# Mutating a nanobody against ribosomal protein L9

An arginine projects from the N-terminal helix of this target, a portion of 50S ribosomal protein L9 from Bacilli. The site extends along that helix to the end of another helix and the adjoining loop. The structures and binding outcomes described here were all computed, not measured.

Target sequence: MAKAERLKATLEAVTVELKAKVGADGRVFGSVSSKQVVQGLEKQAGIKIDKRKMTMDPIRSLGVTKVPVKLHHDVEAIFNVHVSEEK

Starting nanobody: DVQLVESGGGLVQPGGSLRLSCAASGDSISDAAVGWYRQAPGKQRELVATIHFDDVIYYADSVKGRFTISRDNAKNTVYLQMNSLRPEDTAVYYCNAIVVRGGGGVDDYWGQGTLVTVSS

Backbone model:
Amino acid sequence: MAKAERLKATLEAVTVELKAKVGADGRVFGSVSSKQVVQGLEKQAGIKIDKRKMTMDPIRSLGVTKVPVKLHHDVEAIFNVHVSEEK
Amino acid sequence: DVQLVESGGGLVQPGGSLRLSCAASGDSISDAAVGWYRQAPGKQRELVATIHFDDVIYYADSVKGRFTISRDNAKNTVYLQMNSLRPEDTAVYYCNAIVVRGGGGVDDYWGQGTLVTVSS
Repeated sequence: MAKAERLKATLEAVTVELKAKVGADGRVFGSVSSKQVVQGLEKQAGIKIDKRKMTMDPIRSLGVTKVPVKLHHDVEAIFNVHVSEEK
Repeated sequence: DVQLVESGGGLVQPGGSLRLSCAASGDSISDAAVGWYRQAPGKQRELVATIHFDDVIYYADSVKGRFTISRDNAKNTVYLQMNSLRPEDTAVYYCNAIVVRGGGGVDDYWGQGTLVTVSS
């Protein structure tokens, strides 16, 4: 069974919605971390991934960031993280 | 093409139990990621439980220990056993199936919903 290919397809249909406070310059206050992304993915879509398999820098701007995650030797998924302003 | 039909909703007293069914037709959901979501009036839809192709199960904290998701592939059906129901569980419950096609495509199916009311 190609479980990793199925997880890839499922992940690529998902956008993780996160809220962040912004500073006076419009940038994210601090950053959105890979830990927050993994937690949001689990809470919003019921998908657990190992954050060590994700490749991302801390997110410091609003908008959509594409996040690669290695699911298996030959299987990589790219899913969307949408950071919007927390008021 | 997949059609999902939820059943098993109804009116129940606090502390009672209900079993929801999500029966699929048109194609198998044995290889699908299946989830139960719920939406109460005036609230956003929230994830309740999922069962994935590798039989990894997730429960929202608000239902953990009270709800059980399961799959019967022979009947092409996914169930949600809801025990110790509370008024805050009142919502329309929706079944979602994400079916992976050959070539990496994904089809995302939703049922019509079944109303669960927990009230004295």

Numbering is sequential along each chain, not by an antibody scheme. Initially, the binder's Asp31 and Phe53 met that arginine, target Arg6, while CDR3 lay against target Ala9 and Thr10. Each variant was made from the running best and compared with it.

## 1. Asp108Lys

Asp108Lys, in CDR3, was predicted to strengthen binding and was carried forward. The aspartate had no stable partner, whereas lysine hydrogen-bonded to the backbone of target Ala13. Backbone carbonyls near a helix end are often free to accept such a bond, which an aspartate side chain cannot normally donate.

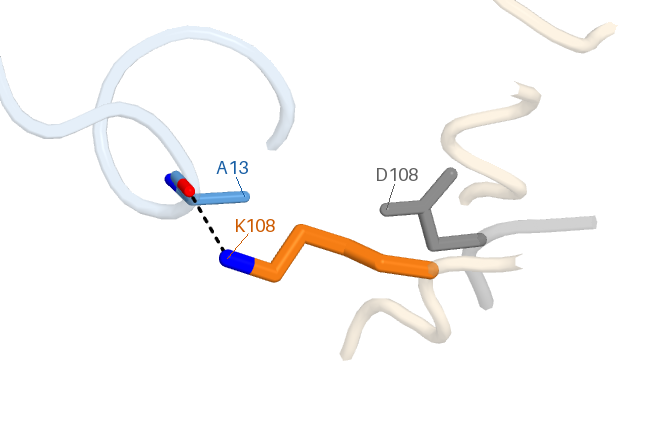
Asp108Lys beside target Ala13, with the old side chain gray, the new one orange and the target blue. Each close-up shows one of several predicted models, with close polar atoms joined by dashes; a bond that most other predictions lack is treated as absent in the text.

## 2. Gly102Arg

Gly102Arg, also in CDR3, was predicted to be neutral and was not kept. Neither residue made lasting contact with the target, so the added charge apparently had nothing to act on.

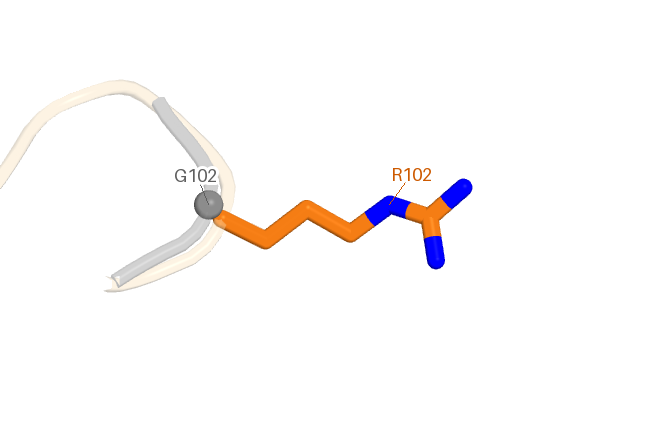
Gly102Arg, with no target residue near enough to draw.

## 3. Val106Ser

With Val106Ser in CDR3, the modelled interaction got stronger, and this variant became the running best. Valine had rested against target Ala9 and Ala13. Serine gave up Ala13 but stayed on Ala9 and hydrogen-bonded to its backbone. Binder Ile98 now reached target Ala13, and binder Phe53 reached target Lys3, suggesting a closer fit along the helix.

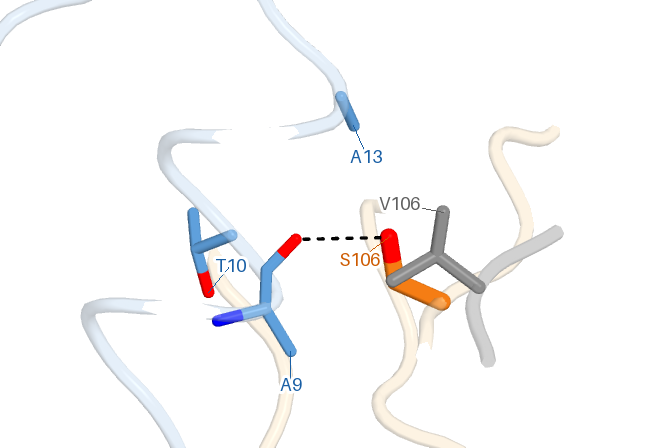
Val106Ser with target Ala9, Thr10 and Ala13.

## 4. Val100Ala

Val100Ala, in CDR3, was computed to be unfavorable, so valine stayed. It had packed against target Ala9, which the shorter alanine only grazed. Binder Ala33 gained contact with target Thr10, but framework Leu47 lost target Lys43. Covering a residue as small as Ala9 probably requires the binder to supply the bulk.

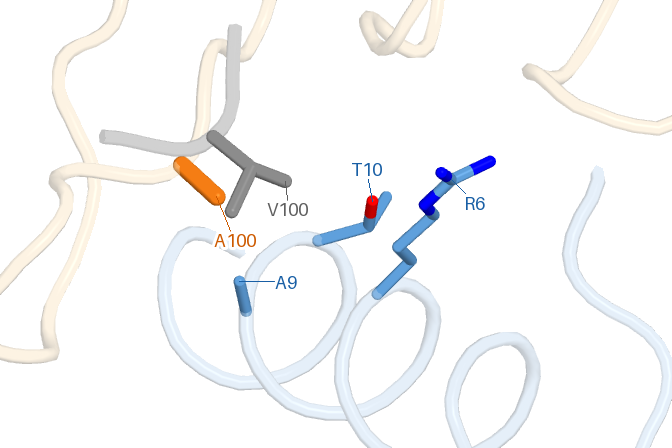
Val100Ala with target Arg6, Ala9 and Thr10.

## 5. Ala33Thr

The CDR1 mutation Ala33Thr was expected to enhance affinity and was adopted. Alanine had scarcely reached target Thr10, while threonine packed against it. The branched side chain presumably filled a small gap.

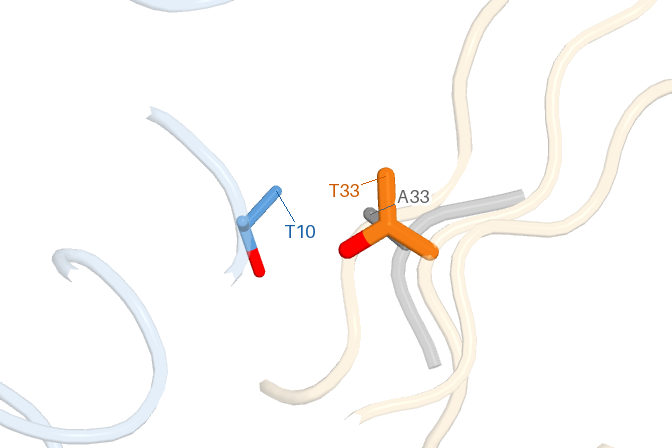
Ala33Thr next to target Thr10.

## 6. Ile57Leu

Ile57Leu, in CDR2, left predicted binding essentially unchanged, and the running best stood. Neither isomer engaged the target steadily, which likely explains the indifference.

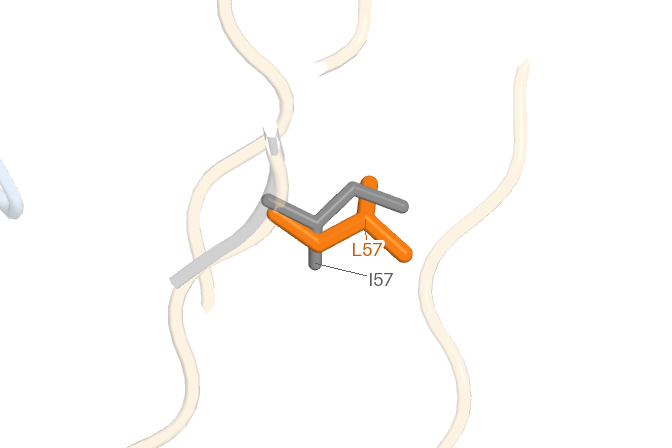
Ile57Leu, with no target residue within drawing range.

## 7. Asp54Glu

Asp54Glu, in CDR2, was predicted to weaken binding and was dropped. Both acids lay against target Lys3 and formed a salt bridge with it, so the local contacts do not explain the result. Binder His52 lost target Ile47, a possible sign that the longer side chain shifted the loop.

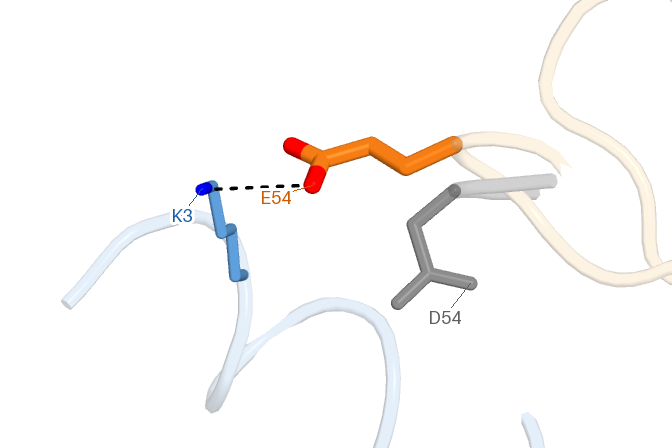
Asp54Glu beside target Lys3.

## 8. Phe53Leu

Phe53Leu, in CDR2, made the modelled interaction much weaker and was discarded. The ring had spanned target Lys3, Arg6 and Leu7, whereas leucine held only Arg6. Binder His52 again lost target Ile47. A broad aromatic face seems better able to cover both Leu7 and the aliphatic stems of the basic residues.

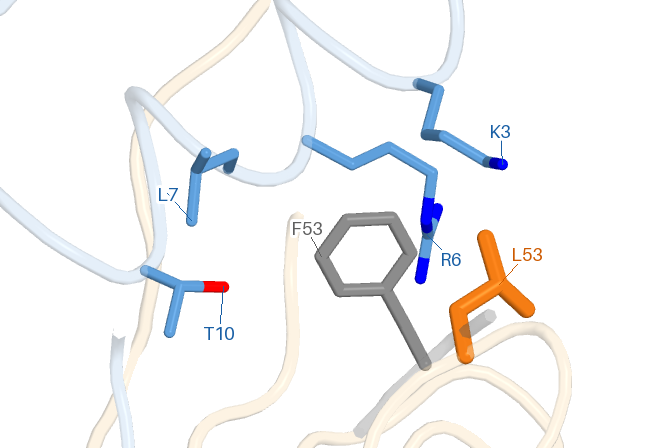
Phe53Leu with target Lys3, Arg6, Leu7 and Thr10.

## 9. Tyr58Ile

Tyr58Ile, in CDR2, was predicted to be strongly deleterious and was not retained. Tyrosine had lain over target Glu42 and Gly46. Isoleucine kept Gly46 but exchanged Glu42 for Lys48, and binder His52 lost target Ile47. Glycine leaves the backbone exposed, and a flat ring probably fits there better than a branched side chain.

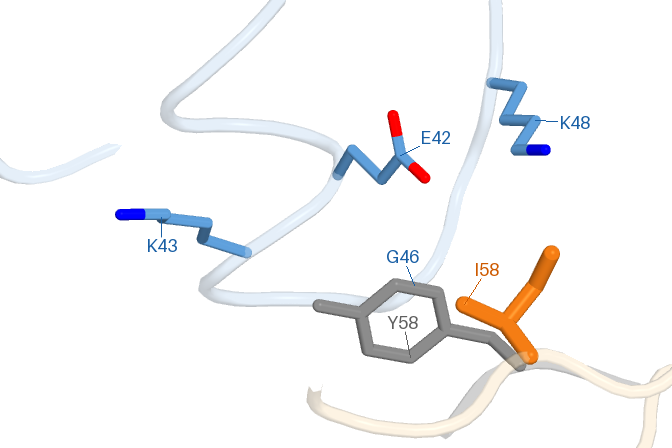
Tyr58Ile with target Glu42, Lys43, Gly46 and Lys48.

## 10. Lys108Asn

Lys108Asn, in CDR3, was computed to make little difference, so lysine remained. Asparagine preserved the hydrogen bond to the backbone of target Ala13, though not the packing lysine by then made there. This suggests that a donor mattered more than positive charge or length.

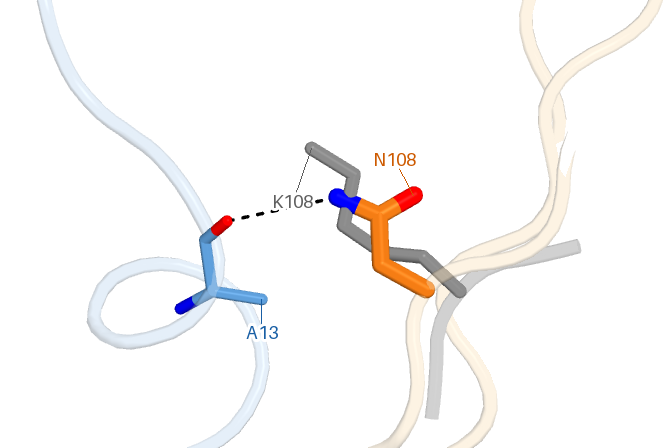
Lys108Asn beside target Ala13.

## 11. Asp54Asn

Asp54Asn was expected to reduce affinity and was set aside. The amide resembles aspartate in size but is uncharged, and it kept neither the salt bridge nor the packing with target Lys3. Charge appears to have held this CDR2 contact together.

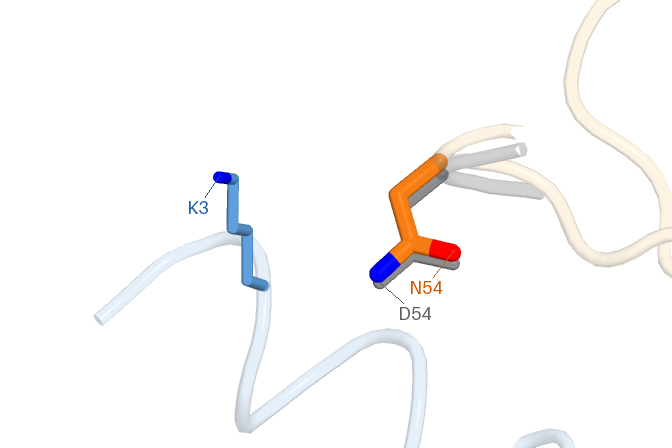
Asp54Asn near target Lys3.

## 12. Tyr58Arg

The modelled interaction got weaker with Tyr58Arg, and tyrosine stayed in CDR2. Arginine remained on target Gly46 and formed a salt bridge with Glu42 in place of the ring's packing. The predicted loss was smaller than with isoleucine, but an exposed ion pair apparently could not replace the ring.

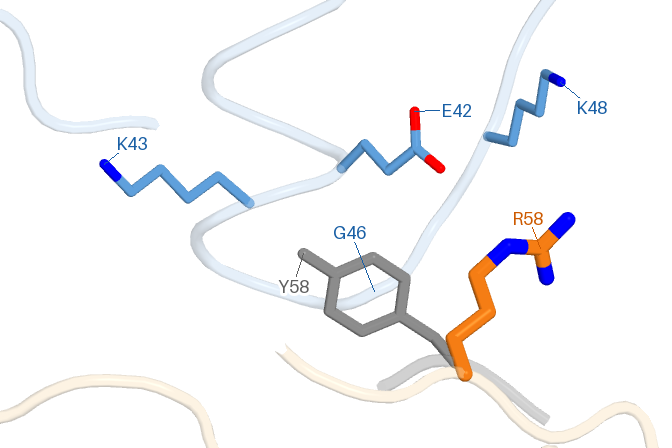
Tyr58Arg with target Glu42, Lys43, Gly46 and Lys48.

## 13. Ser106Met

Ser106Met, in CDR3, was computed to be highly unfavorable and was rejected. Methionine packed against target Ala9 and Ala13, as valine had, but forfeited serine's hydrogen bond. Framework Tyr37 also lost its hydrogen bond to the backbone of target Gln44, so the extra bulk may have displaced the binder.

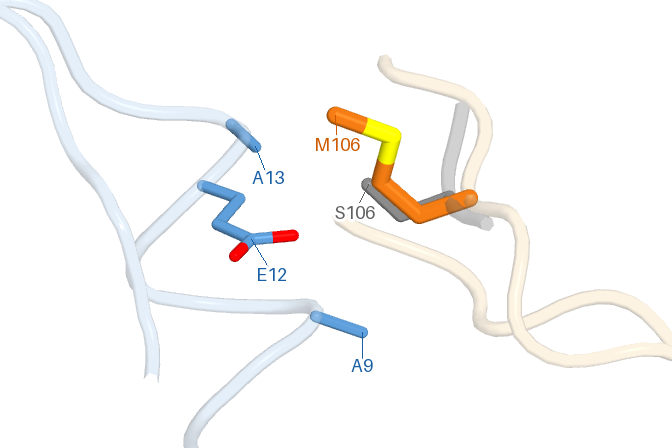
Ser106Met with target Ala9, Glu12 and Ala13.

## 14. Asp54Ser

Asp54Ser was predicted to weaken binding greatly, and aspartate was kept. Serine lost the salt bridge and only brushed target Lys3. Together with the glutamate and asparagine variants, this suggests that both charge and reach mattered here.

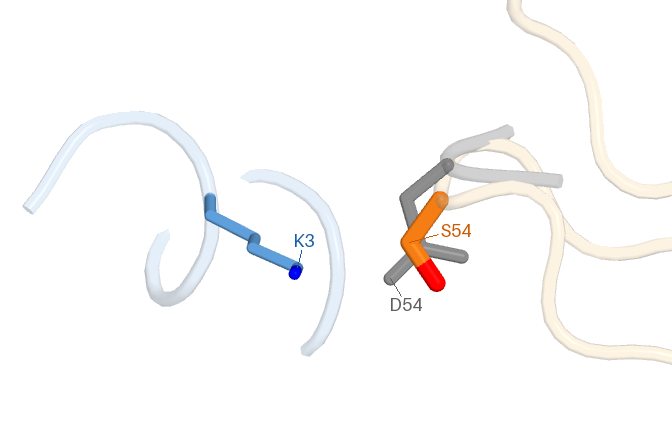
Asp54Ser near target Lys3.

## 15. His52Leu

His52Leu, in CDR2, was predicted to be beneficial and joined the running best. Histidine had hydrogen-bonded to the backbone of target Gly46 and packed against Ile47, while leucine merely skimmed Gly46. Its own contacts therefore do not explain the gain. Binder Thr50, however, acquired a hydrogen bond to the backbone of target Ala45, perhaps because the loop settled differently.

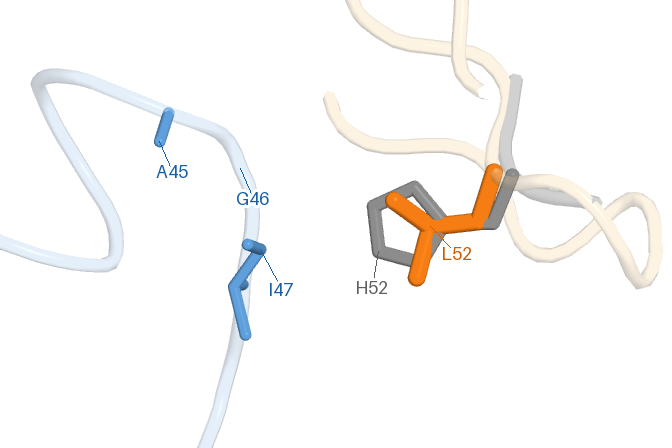
His52Leu with target Ala45, Gly46 and Ile47.

## 16. Asp31Leu

Asp31Leu, in CDR1, was predicted to be neutral and was not taken up. Aspartate had engaged target Arg6 through packing, a salt bridge and a backbone hydrogen bond, and leucine retained only the packing. The polar interactions may have barely repaid the cost of shedding water.

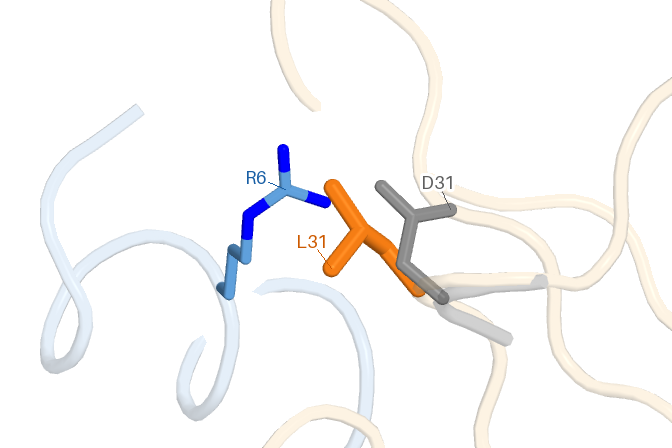
Asp31Leu beside target Arg6.

## The final design

The overall best combined Ala33Thr, His52Leu, Val106Ser and Asp108Lys. Its interface was modelled with confidence, and it was predicted to bind far more strongly than the starting nanobody.

Final nanobody: DVQLVESGGGLVQPGGSLRLSCAASGDSISDATVGWYRQAPGKQRELVATILFDDVIYYADSVKGRFTISRDNAKNTVYLQMNSLRPEDTAVYYCNAIVVRGGGGSDKYWGQGTLVTVSS

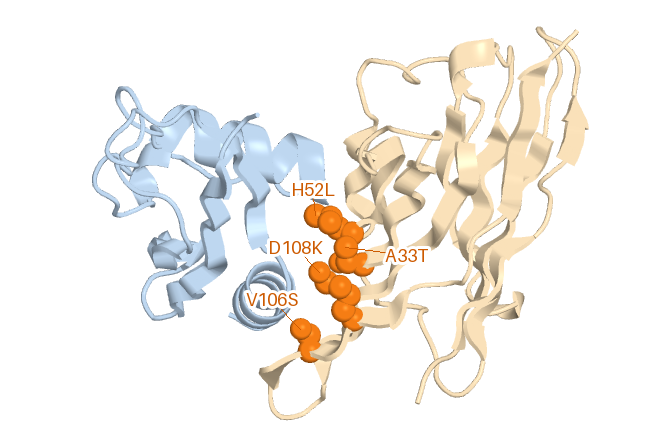
The final complex, with the target pale blue, the binder pale orange and the mutated side chains as orange spheres.

## What this target wants

The predictions favor aromatic rings at binder positions 53, over target Arg6 and Leu7, and 58, over target Glu42 and Gly46. Along the N-terminal helix, they favor compact, branched side chains: binder Thr33 on target Thr10, and binder Val100 on target Ala9. Binder Ile98 and Leu47 also supplied packing, but were never varied.

The target's backbone offered hydrogen bonds at Ala9, for a small serine at binder 106, and at Ala13, for lysine or asparagine at 108. Binder Tyr37 and Thr50 bonded to it at target Gln44 and Ala45. Leucine was preferred to histidine at binder 52, seemingly indirectly. Aspartate was the best residue tried at 54, although its contact with target Lys3 was not evident in the final model, whereas position 31 tolerated losing its charge.

The predictions argue against replacing either ring with the non-aromatic residues tried, shrinking Val100, putting hydrophobic bulk at 106, or lengthening or neutralizing Asp54.